The target was the EexN family lipoprotein of Salmonella enterica.

Target sequence: MLNNEKNKHYYTHLFFCIGITGCEDKTSVDWYVNHHNEMISKYTKCLLAKSWDDITCQNARSAINLEADKPDVRNGVIEARRQVMNRAMKGGDL

Starting antibody Fv, numbered sequentially along each chain: VH: EVQLLESGGGLVQPGGSLRLSCAASGFTFSSYDMNWVRQAPGKGLEWVSSISGSGGSTYYADSLKGRFTISRDNSKNTLYLQMNSLRAEDTAVYYCARDTFYVLTIWGQGTLVTVSS VL: QSVLTQPPSASGTPGQRVTISCTGTSSKVWIPYDISWYQQLPGTAPKLLIYGNDKRPSGVPNRFSGSKSGTSASLAISGLRSEDFADYYCGTWDENHPDTVFGGGTRLEIK

The two are predicted to dock like this:
Amino acid sequence: MLNNEKNKHYYTHLFFCIGITGCEDKTSVDWYVNHHNEMISKYTKCLLAKSWDDITCQNARSAINLEADKPDVRNGVIEARRQVMNRAMKGGDL
Amino acid sequence: EVQLLESGGGLVQPGGSLRLSCAASGFTFSSYDMNWVRQAPGKGLEWVSSISGSGGSTYYADSLKGRFTISRDNSKNTLYLQMNSLRAEDTAVYYCARDTFYVLTIWGQGTLVTVSS
Amino acid sequence: QSVLTQPPSASGTPGQRVTISCTGTSSKVWIPYDISWYQQLPGTAPKLLIYGNDKRPSGVPNRFSGSKSGTSASLAISGLRSEDFADYYCGTWDENHPDTVFGGGTRLEIK
């Protein structure tokens, strides 16, 4: 059915979104814009992994940029960065 | 003791190439992202490039225009910077620095690169 | 132009307290980045002095302190000593810039 990763991704979005309630690409920019808790959770994982060449991390970052004027997003970013720093402190490197 | 030691700097003509090395000791090298930072004589610090602990991800300052390549050999605990098509503005002390969660925690002593006729 | 702006110089006398500012040039929504401070003594490599806006790594005396409010961060040095003559750089990471960004540096003179 799907013949490569690009076509597989496209059909996955279309197929699940057409036929089933709640079927969404939960890694898209549009999805993260509407799901701030999941956006911040993904952002935190990306910070810890430094995986900024990953498209899903780029999408979470883009959604944060679009929503950055909202207090829950600003506070979430602050907390995510604090968690990363606390990991560095507990590792004894600082 | 955690240490970083750069080498490979020297005098090179414009258009030439040079490879810098940074020998790491006292920590698990492969667990840390690494950076190159340079400082032109009398100037401030300028980030050059970074590489993930595994070597799978690399990042470069836009001003380099693809002339530099960062790499690492985790079996030798060594970070590298291949510099090609060198220009006078590349004259600087080059530092390697260990990255701990977006903070440059350990710095080497630097190695001087002079690009001059 | 640097994303982070520092005064090019500062001065104080032994025993005094001095502050060095570091201000984000973009006042937009990315202001809450964590600031690090680096000390560079003459002829030496930079050394981490402050991380996470206000935290000291092991071995840094508590007369060095950091703070941040809004778009502005400060390094404070109390009980100034002649050996504090150095260049001081703030730095941050911004995911819109691929890695570390430095301020232009502040040369602290002890008079």
């Amino acid at each position: 059915m799907l013949n490569n990763e690009k076509n597989k991704h496209y059909y996955t979005h279309l197929f699940f979104c057409i036929g089933i309630t709640g079927c969404e690409d939960k890694t898209s920019v549009d999805w993260y814009v509407n799901h701030h808790n999941e956006m911040i959770s993904k952002y935190t994982k990306c910070l810890l992994a430094k995986s900024w060449d990953d498209i899903t991390c780029q999408n979470a970052r883009s959604a944060i940029n679009l929503e950055a004027d909202k207090p829950d997003v600003r506070n979430g970013v602050i907390e995510a960065r604090r968690q990363v720093m606390n990991r560095a402190m507990k590792g004894g490197d600082l | 003791e955690v240490q970083l030691l750069e080498s490979g700097g020297g005098l090179v003509q414009p258009g030439g190439s040079l490879r810098l090395s940074c020998a790491a000791s006292g920590f698990t090298f492969s667990s840390y992202d690494m950076n190159w930072v340079r400082q032109a004589p009398g100037k401030g610090l300028e980030w050059v490039s970074s590489i993930s602990g595994s070597g799978g991800s690399t990042y470069y300052a836009d001003s380099l225009k693809g002339r530099f390549t960062i790499s690492r050999d985790n079996s030798k605990n060594t970070l590298y910077l291949q510099m090609n098509s060198l220009r006078a503005e590349d004259t600087a002390v080059y530092y390697c620095a260990r990255d701990t969660f977006y903070v440059l925690t350990i710095w080497g002593q630097g190695t001087l690169v002079t690009v001059s006729s | 132009q640097s994303v982070l702006t520092q005064p090019p110089s500062a001065s104080g006398t032994p025993g005094q307290r001095v502050t060095i500012s570091c201000t984000g040039t973009s006042s937009k929504v990315w202001i809450p980045y964590d600031i690090s401070w680096y000390q560079q003594l003459p002829g030496t490599a930079p050394k981490l002095l402050i991380y996470g806006n206000d935290k000291r790594p092991s071995g840094v005396p508590n007369r060095f302190s950091g703070s941040k409010s809004g778009t502005s961060a400060s390094l404070a040095i109390s009980g100034l000593r002649s050996e504090d003559f150095a260049d001081y750089y703030c730095g941050t990471w911004d995911e819109n810039h691929p890695d570390t960004v430095f301020g232009g540096g502040t040369r602290l003179e002890i008079k």

All structures and binding outcomes described here were predicted computationally, and none was measured in an experiment.

## Variant 1: H:F101W

The binder's heavy and light chains are marked H: and L:, and unprefixed residues belong to the target. H:F101, in CDR-H3, lay against L48, V84, R87 and A88. As a result of H:F101W, predicted affinity was neither gained nor lost. Tryptophan kept these contacts and also reached K50. This largely nonpolar patch apparently had room for a bigger ring without rewarding it, and phenylalanine was retained.

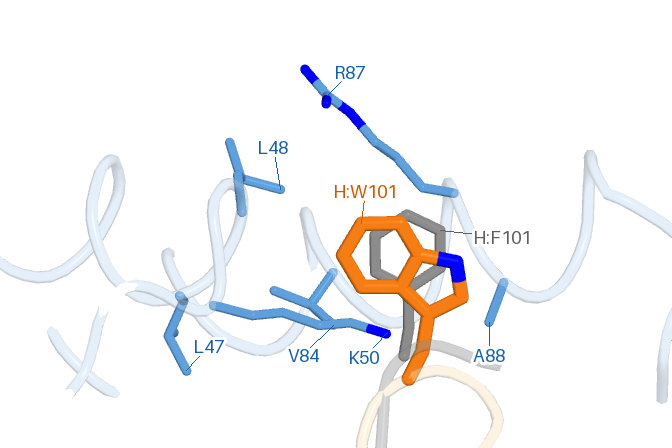
H:F101W near L48, V84, R87 and A88, with the old side chain in gray, the new one in orange and target residues in blue. In every panel, a dashed line is a polar contact in that particular model; the description keeps to bonds found in a majority of the models.

## Variant 2: L:Y51E

The framework residue L:Y51 rested on M85, M89 and L94. Relative to the starting design, L:Y51E made the Fv a much poorer predicted binder. The variant could not be placed on the target with confidence, so its contacts are unknown. A carboxylate is costly to bury among methionine and leucine side chains, which probably explains why it could not replace the aromatic ring.

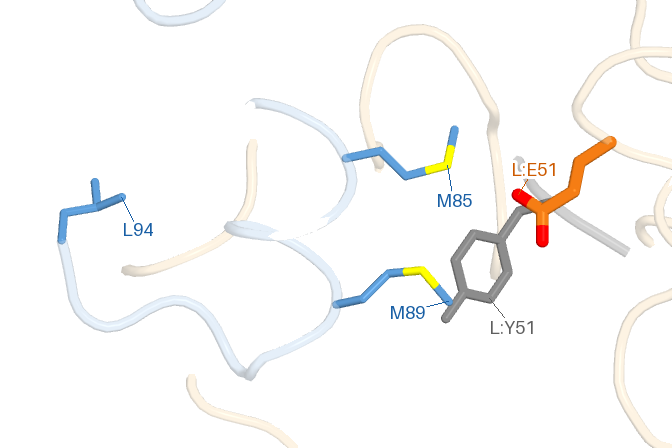
L:Y51E with target residues M85, M89 and L94.

## Variant 3: H:V103I

H:V103, in CDR-H3, only grazed M85. When H:V103I was compared with the starting design, the variant had a large advantage in predicted binding and became the best design so far. Isoleucine packed against both M85 and L94, while H:T100 gained a hydrogen bond to D93 and L:K55 a contact with M85. The additional carbon probably filled a hydrophobic space that valine was too short to occupy.

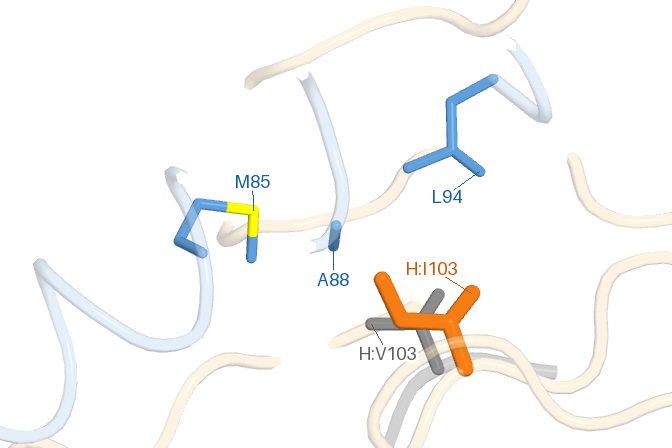
H:V103I with target residues M85, A88 and L94.

## Variant 4: L:E95D

L:E95, in CDR-L3, had bonded to Y43 and R81 in the starting design, but in the best design so far it only brushed R61. After L:E95D, the computed affinity was about the same. Aspartate formed a hydrogen bond to Y43 and a salt bridge with R81, and its backbone bonded to R61. Either acid seemed able to serve this basic region, and the added contacts brought no evident benefit. Glutamate was kept.

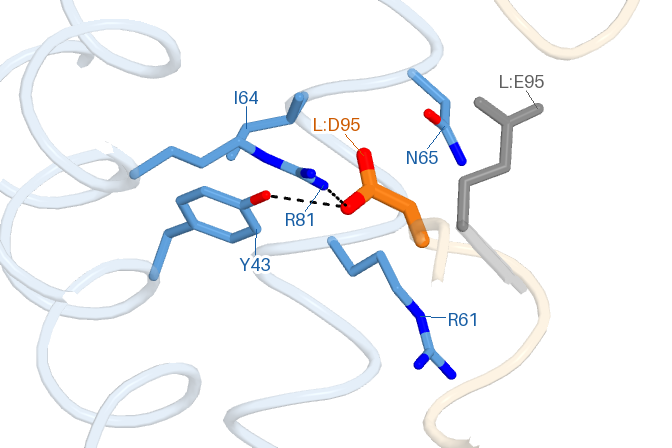
L:E95D with target residues Y43, R61 and R81.

## Variant 5: H:I103L

H:I103 was in contact with M85 and L94. The binder bearing H:I103L was predicted to engage the target about as tightly as the best design so far. Leucine held L94 but not M85. Elsewhere, L:K55 also left M85, and L:D99 formed a salt bridge with K50. Since both isomers fared similarly, sufficient aliphatic bulk to reach L94 may have mattered more than the branching pattern. Isoleucine stayed.

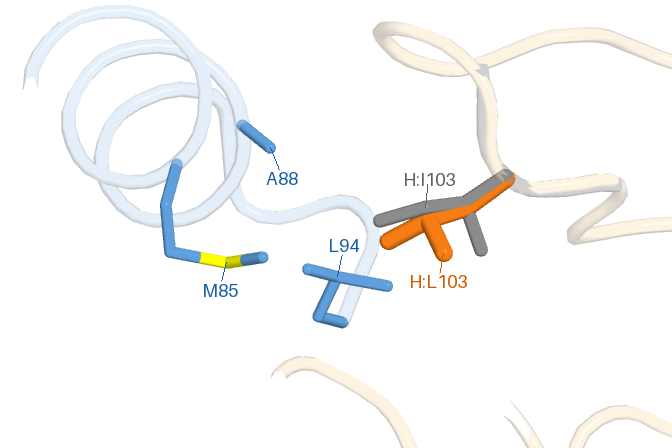
H:I103L with target residues M85, A88 and L94.

## Variant 6: L:P98T

L:P98, in CDR-L3, lay against W52. With L:P98T, there was no appreciable gain or loss of modelled affinity. Threonine preserved the W52 contact, while L:K28 came to touch N65 and L:W30 to touch R74. The loop apparently did not depend on the rigidity of proline, and the mutation was not carried forward.

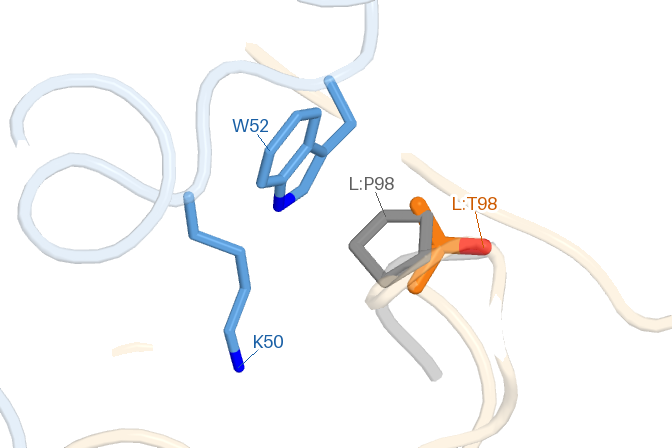
L:P98T with target residues K50 and W52.

## Variant 7: L:P32A

L:P32, in CDR-L1, packed against V77. Relative to the best design so far, L:P32A made the Fv a better predicted binder, and it joined H:V103I in all subsequent variants.

Alanine touched both V77 and I78, the adjacent L:I31 gained contacts with R74 and I78, and L:W93 met W52. The salt bridge from H:D33 to K50 was lost, as were the contacts of L:Y51 with M89 and L:K55 with M85. Removing the proline ring may have let the loop settle against this target helix, with a methyl group sufficient for the nonpolar surface.

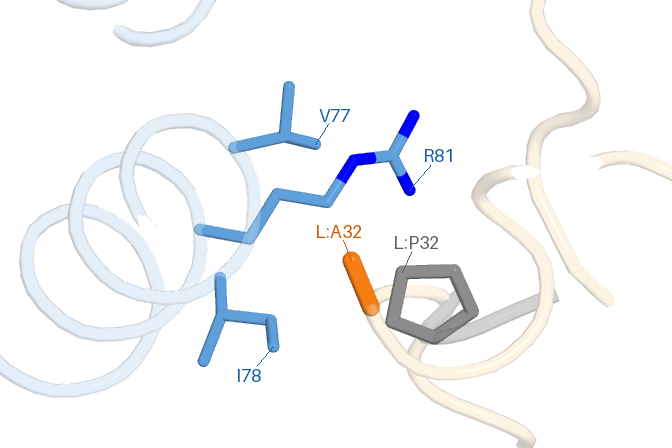
L:P32A with target residues V77, I78 and R81.

## Variant 8: L:P98G

In the design now carrying both mutations, L:P98 had no persistent contact with the target. The comparison of L:P98G with that design was a tie in predicted binding. Glycine barely reached R61. K50 gained a salt bridge with H:D33 and lost the one with L:D99, and L:I31 left R74. Together with the threonine result, this suggested that the side chain here contributed little. Proline remained.

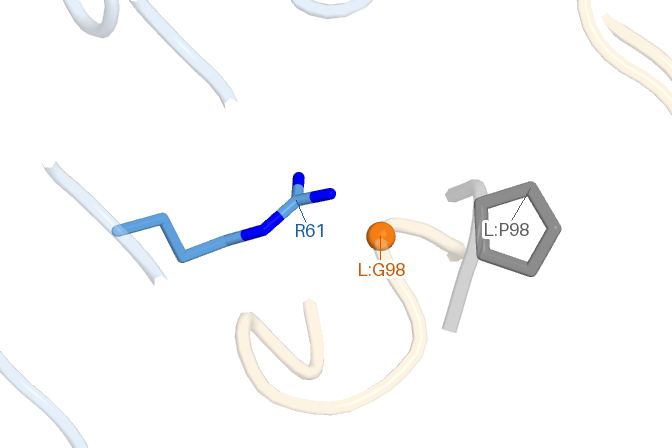
L:P98G with target residue R61.

## Variant 9: L:V29I

L:V29, in CDR-L1, rested against V77. After L:V29I, the expected affinity was essentially unchanged. Isoleucine contacted A68 instead, and L:I31 lost its contact with R74. The longer side chain seemed to exchange one small nonpolar partner for another without filling additional space, and valine was kept.

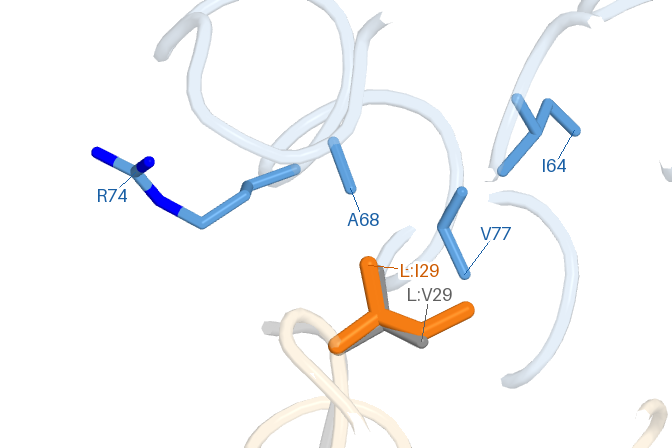
L:V29I with target residues A68, R74 and V77.

## Variant 10: H:F101Y

H:F101 still occupied the patch formed by L48, V84, R87 and A88. The binder bearing H:F101Y was modelled to hold the target about as tightly as the best design so far, and it was not adopted. Tyrosine made the same contacts, and its hydroxyl added no hydrogen bond to the target. The aromatic face shared by phenylalanine, tyrosine and tryptophan was probably what this patch used.

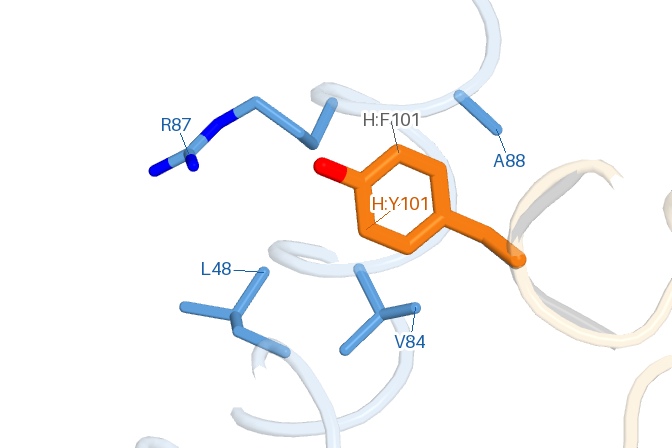
H:F101Y with target residues L48, V84, R87 and A88.

## Variant 11: L:G52T

L:G52, in CDR-L2, made only glancing contact with M85. As a result of L:G52T, much of the predicted affinity was lost. Threonine came no closer to packing on M85, while H:I103 lost L94, L:D34 lost M85 and L:I31 lost R74. A branched side chain may have crowded this part of the interface or disturbed a backbone conformation that glycine allowed.

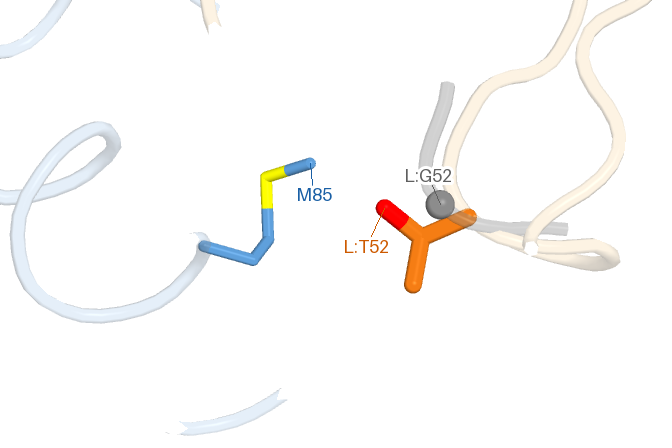
L:G52T with target residue M85.

## Variant 12: L:G52L

L:G52L placed a larger, purely nonpolar side chain where glycine had skimmed M85. It made the Fv a far poorer predicted binder than the best design so far. Leucine did pack against M85 and M89, and H:D33 regained its salt bridge with K50. However, H:F101 shifted from L48 to L47, H:Y59 lost a hydrogen bond to D53, and H:R98 lost its salt bridge with D93. The local packing apparently came at the cost of displacing the heavy chain on the target.

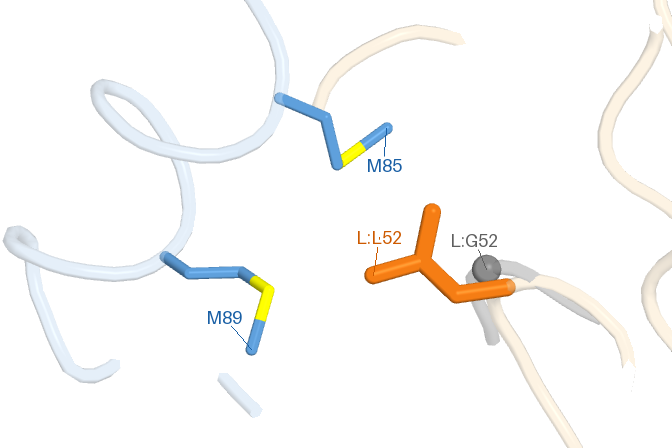
L:G52L with target residues M85 and M89.

## Variant 13: L:D34R

L:D34, in CDR-L1, lay against M85. In predicted binding, L:D34R and the best design so far were roughly level, so aspartate was retained. Arginine kept the M85 contact but brought its positive charge close to R82. Tolerance of this reversal suggested that the sign of the charge mattered little, perhaps because the end of the side chain could remain in solvent.

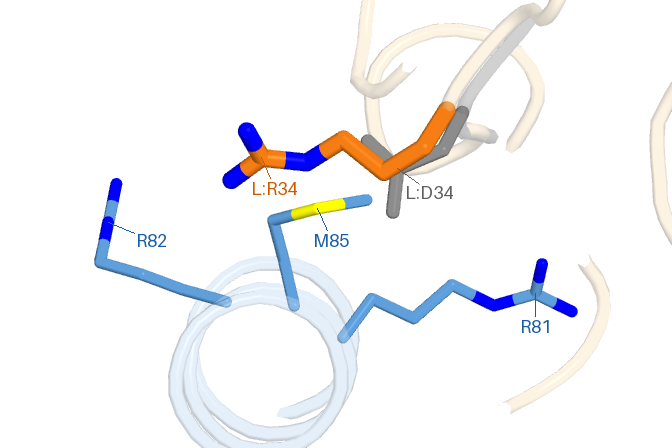
L:D34R with target residues R81, R82 and M85.

## Variant 14: L:G52S

L:G52S introduced a small polar side chain at the glycine bordering M85. After this mutation, the computed affinity was lower, though the drop was smaller than with threonine or leucine. Serine packed on M85 and H:D33 paired with K50, but L:Y51 lost M85, and H:Y102 lost both its packing on L47 and its hydrogen bond to that residue's backbone. All three replacements were consistent with a site that had little room for a side chain, and glycine was kept.

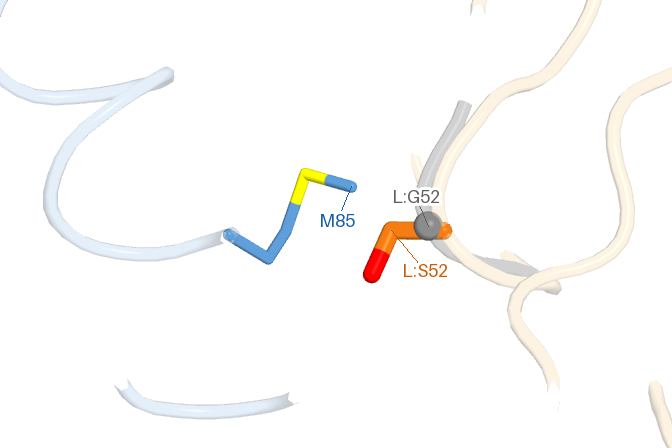
L:G52S with target residue M85.

## Variant 15: L:D99S

L:D99, in CDR-L3, formed a salt bridge with K50. The binder bearing L:D99S was predicted to engage the target about as tightly as the best design so far. Serine made no lasting target contact, but H:D33 formed a salt bridge with K50 and L:P98 touched W52. H:F101 lost L48, and L:I31 lost R74. Another acid could apparently stand in at K50, making this particular pairing dispensable. The mutation was not retained.

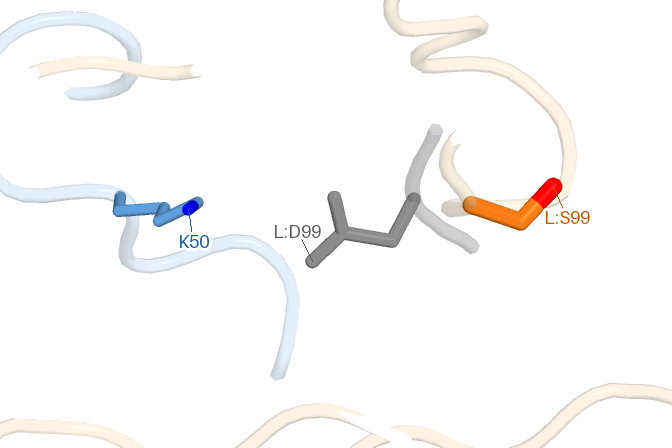
L:D99S with target residue K50.

## Variant 16: L:D34I

L:D34I replaced the aspartate that touched M85 with a branched hydrophobic residue. As a result, predicted affinity was lost, and the variant was set aside. Isoleucine packed against R81 as well as M85, so the contacts did not explain the decline. Because aspartate and arginine were both accepted, the position may have favored a polar side chain or disfavored branching next to the backbone.

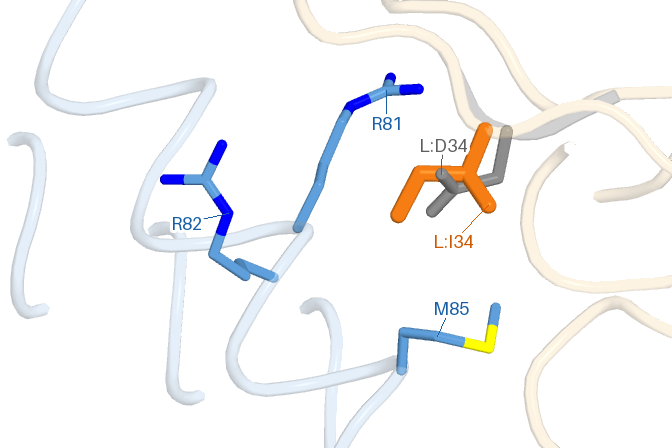
L:D34I with target residues R81, R82 and M85.

## Variant 17: H:S50E

H:S50, in CDR-H2, barely reached K50. Relative to the best design so far, H:S50E gave an equivalent predicted binder and was not adopted. Glutamate formed a salt bridge with K50, as did H:D33. The lysine was already paired with H:D99 and L:D99, so further negative charge probably had little to add.

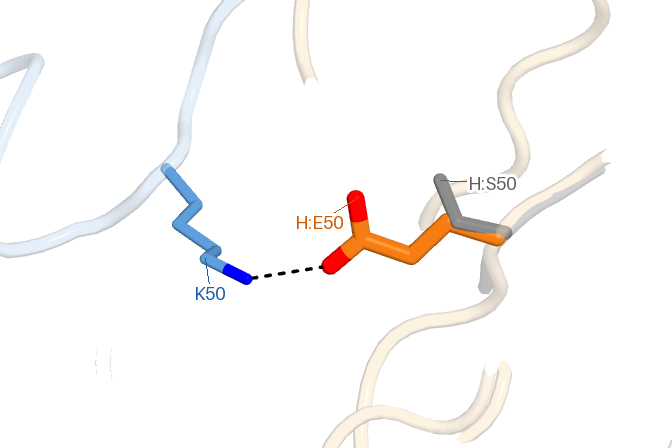
H:S50E with target residue K50.

## Final design and target preferences

The best design overall carried H:V103I and L:P32A. It was predicted to bind far better than the starting design, and its interface was modelled with confidence.

Final sequence: VH: EVQLLESGGGLVQPGGSLRLSCAASGFTFSSYDMNWVRQAPGKGLEWVSSISGSGGSTYYADSLKGRFTISRDNSKNTLYLQMNSLRAEDTAVYYCARDTFYILTIWGQGTLVTVSS VL: QSVLTQPPSASGTPGQRVTISCTGTSSKVWIAYDISWYQQLPGTAPKLLIYGNDKRPSGVPNRFSGSKSGTSASLAISGLRSEDFADYYCGTWDENHPDTVFGGGTRLEIK

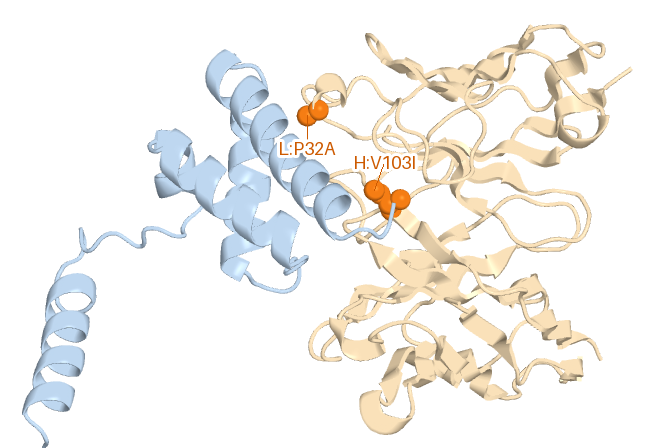
The final complex, with the target in pale blue, the binder in pale orange and the side chains that differ from the start as orange spheres.

The predictions favored close nonpolar packing on this target. The surface around M85 and L94 was best served by isoleucine or leucine at H:103 and by tyrosine at L:51. The L48, V84, R87 and A88 patch accepted any of the aromatics tried at H:101, while V77 and I78 favored alanine over proline at L:32. H:Y102 and L:W93 covered the region of L47 and W52, although neither was varied.

Polar contacts completed the modelled interface: H:D99 and L:D99 with K50, L:E95 with Y43 and R81, H:Y59 with D53, and H:R98 with D93. Either acid suited L:95, and neither adding an acid near K50 nor removing the one at L:99 changed predicted binding appreciably. The predictions argued against glutamate at L:51, isoleucine at L:34 and every side chain tried in place of L:G52, even those that made new contacts with the target.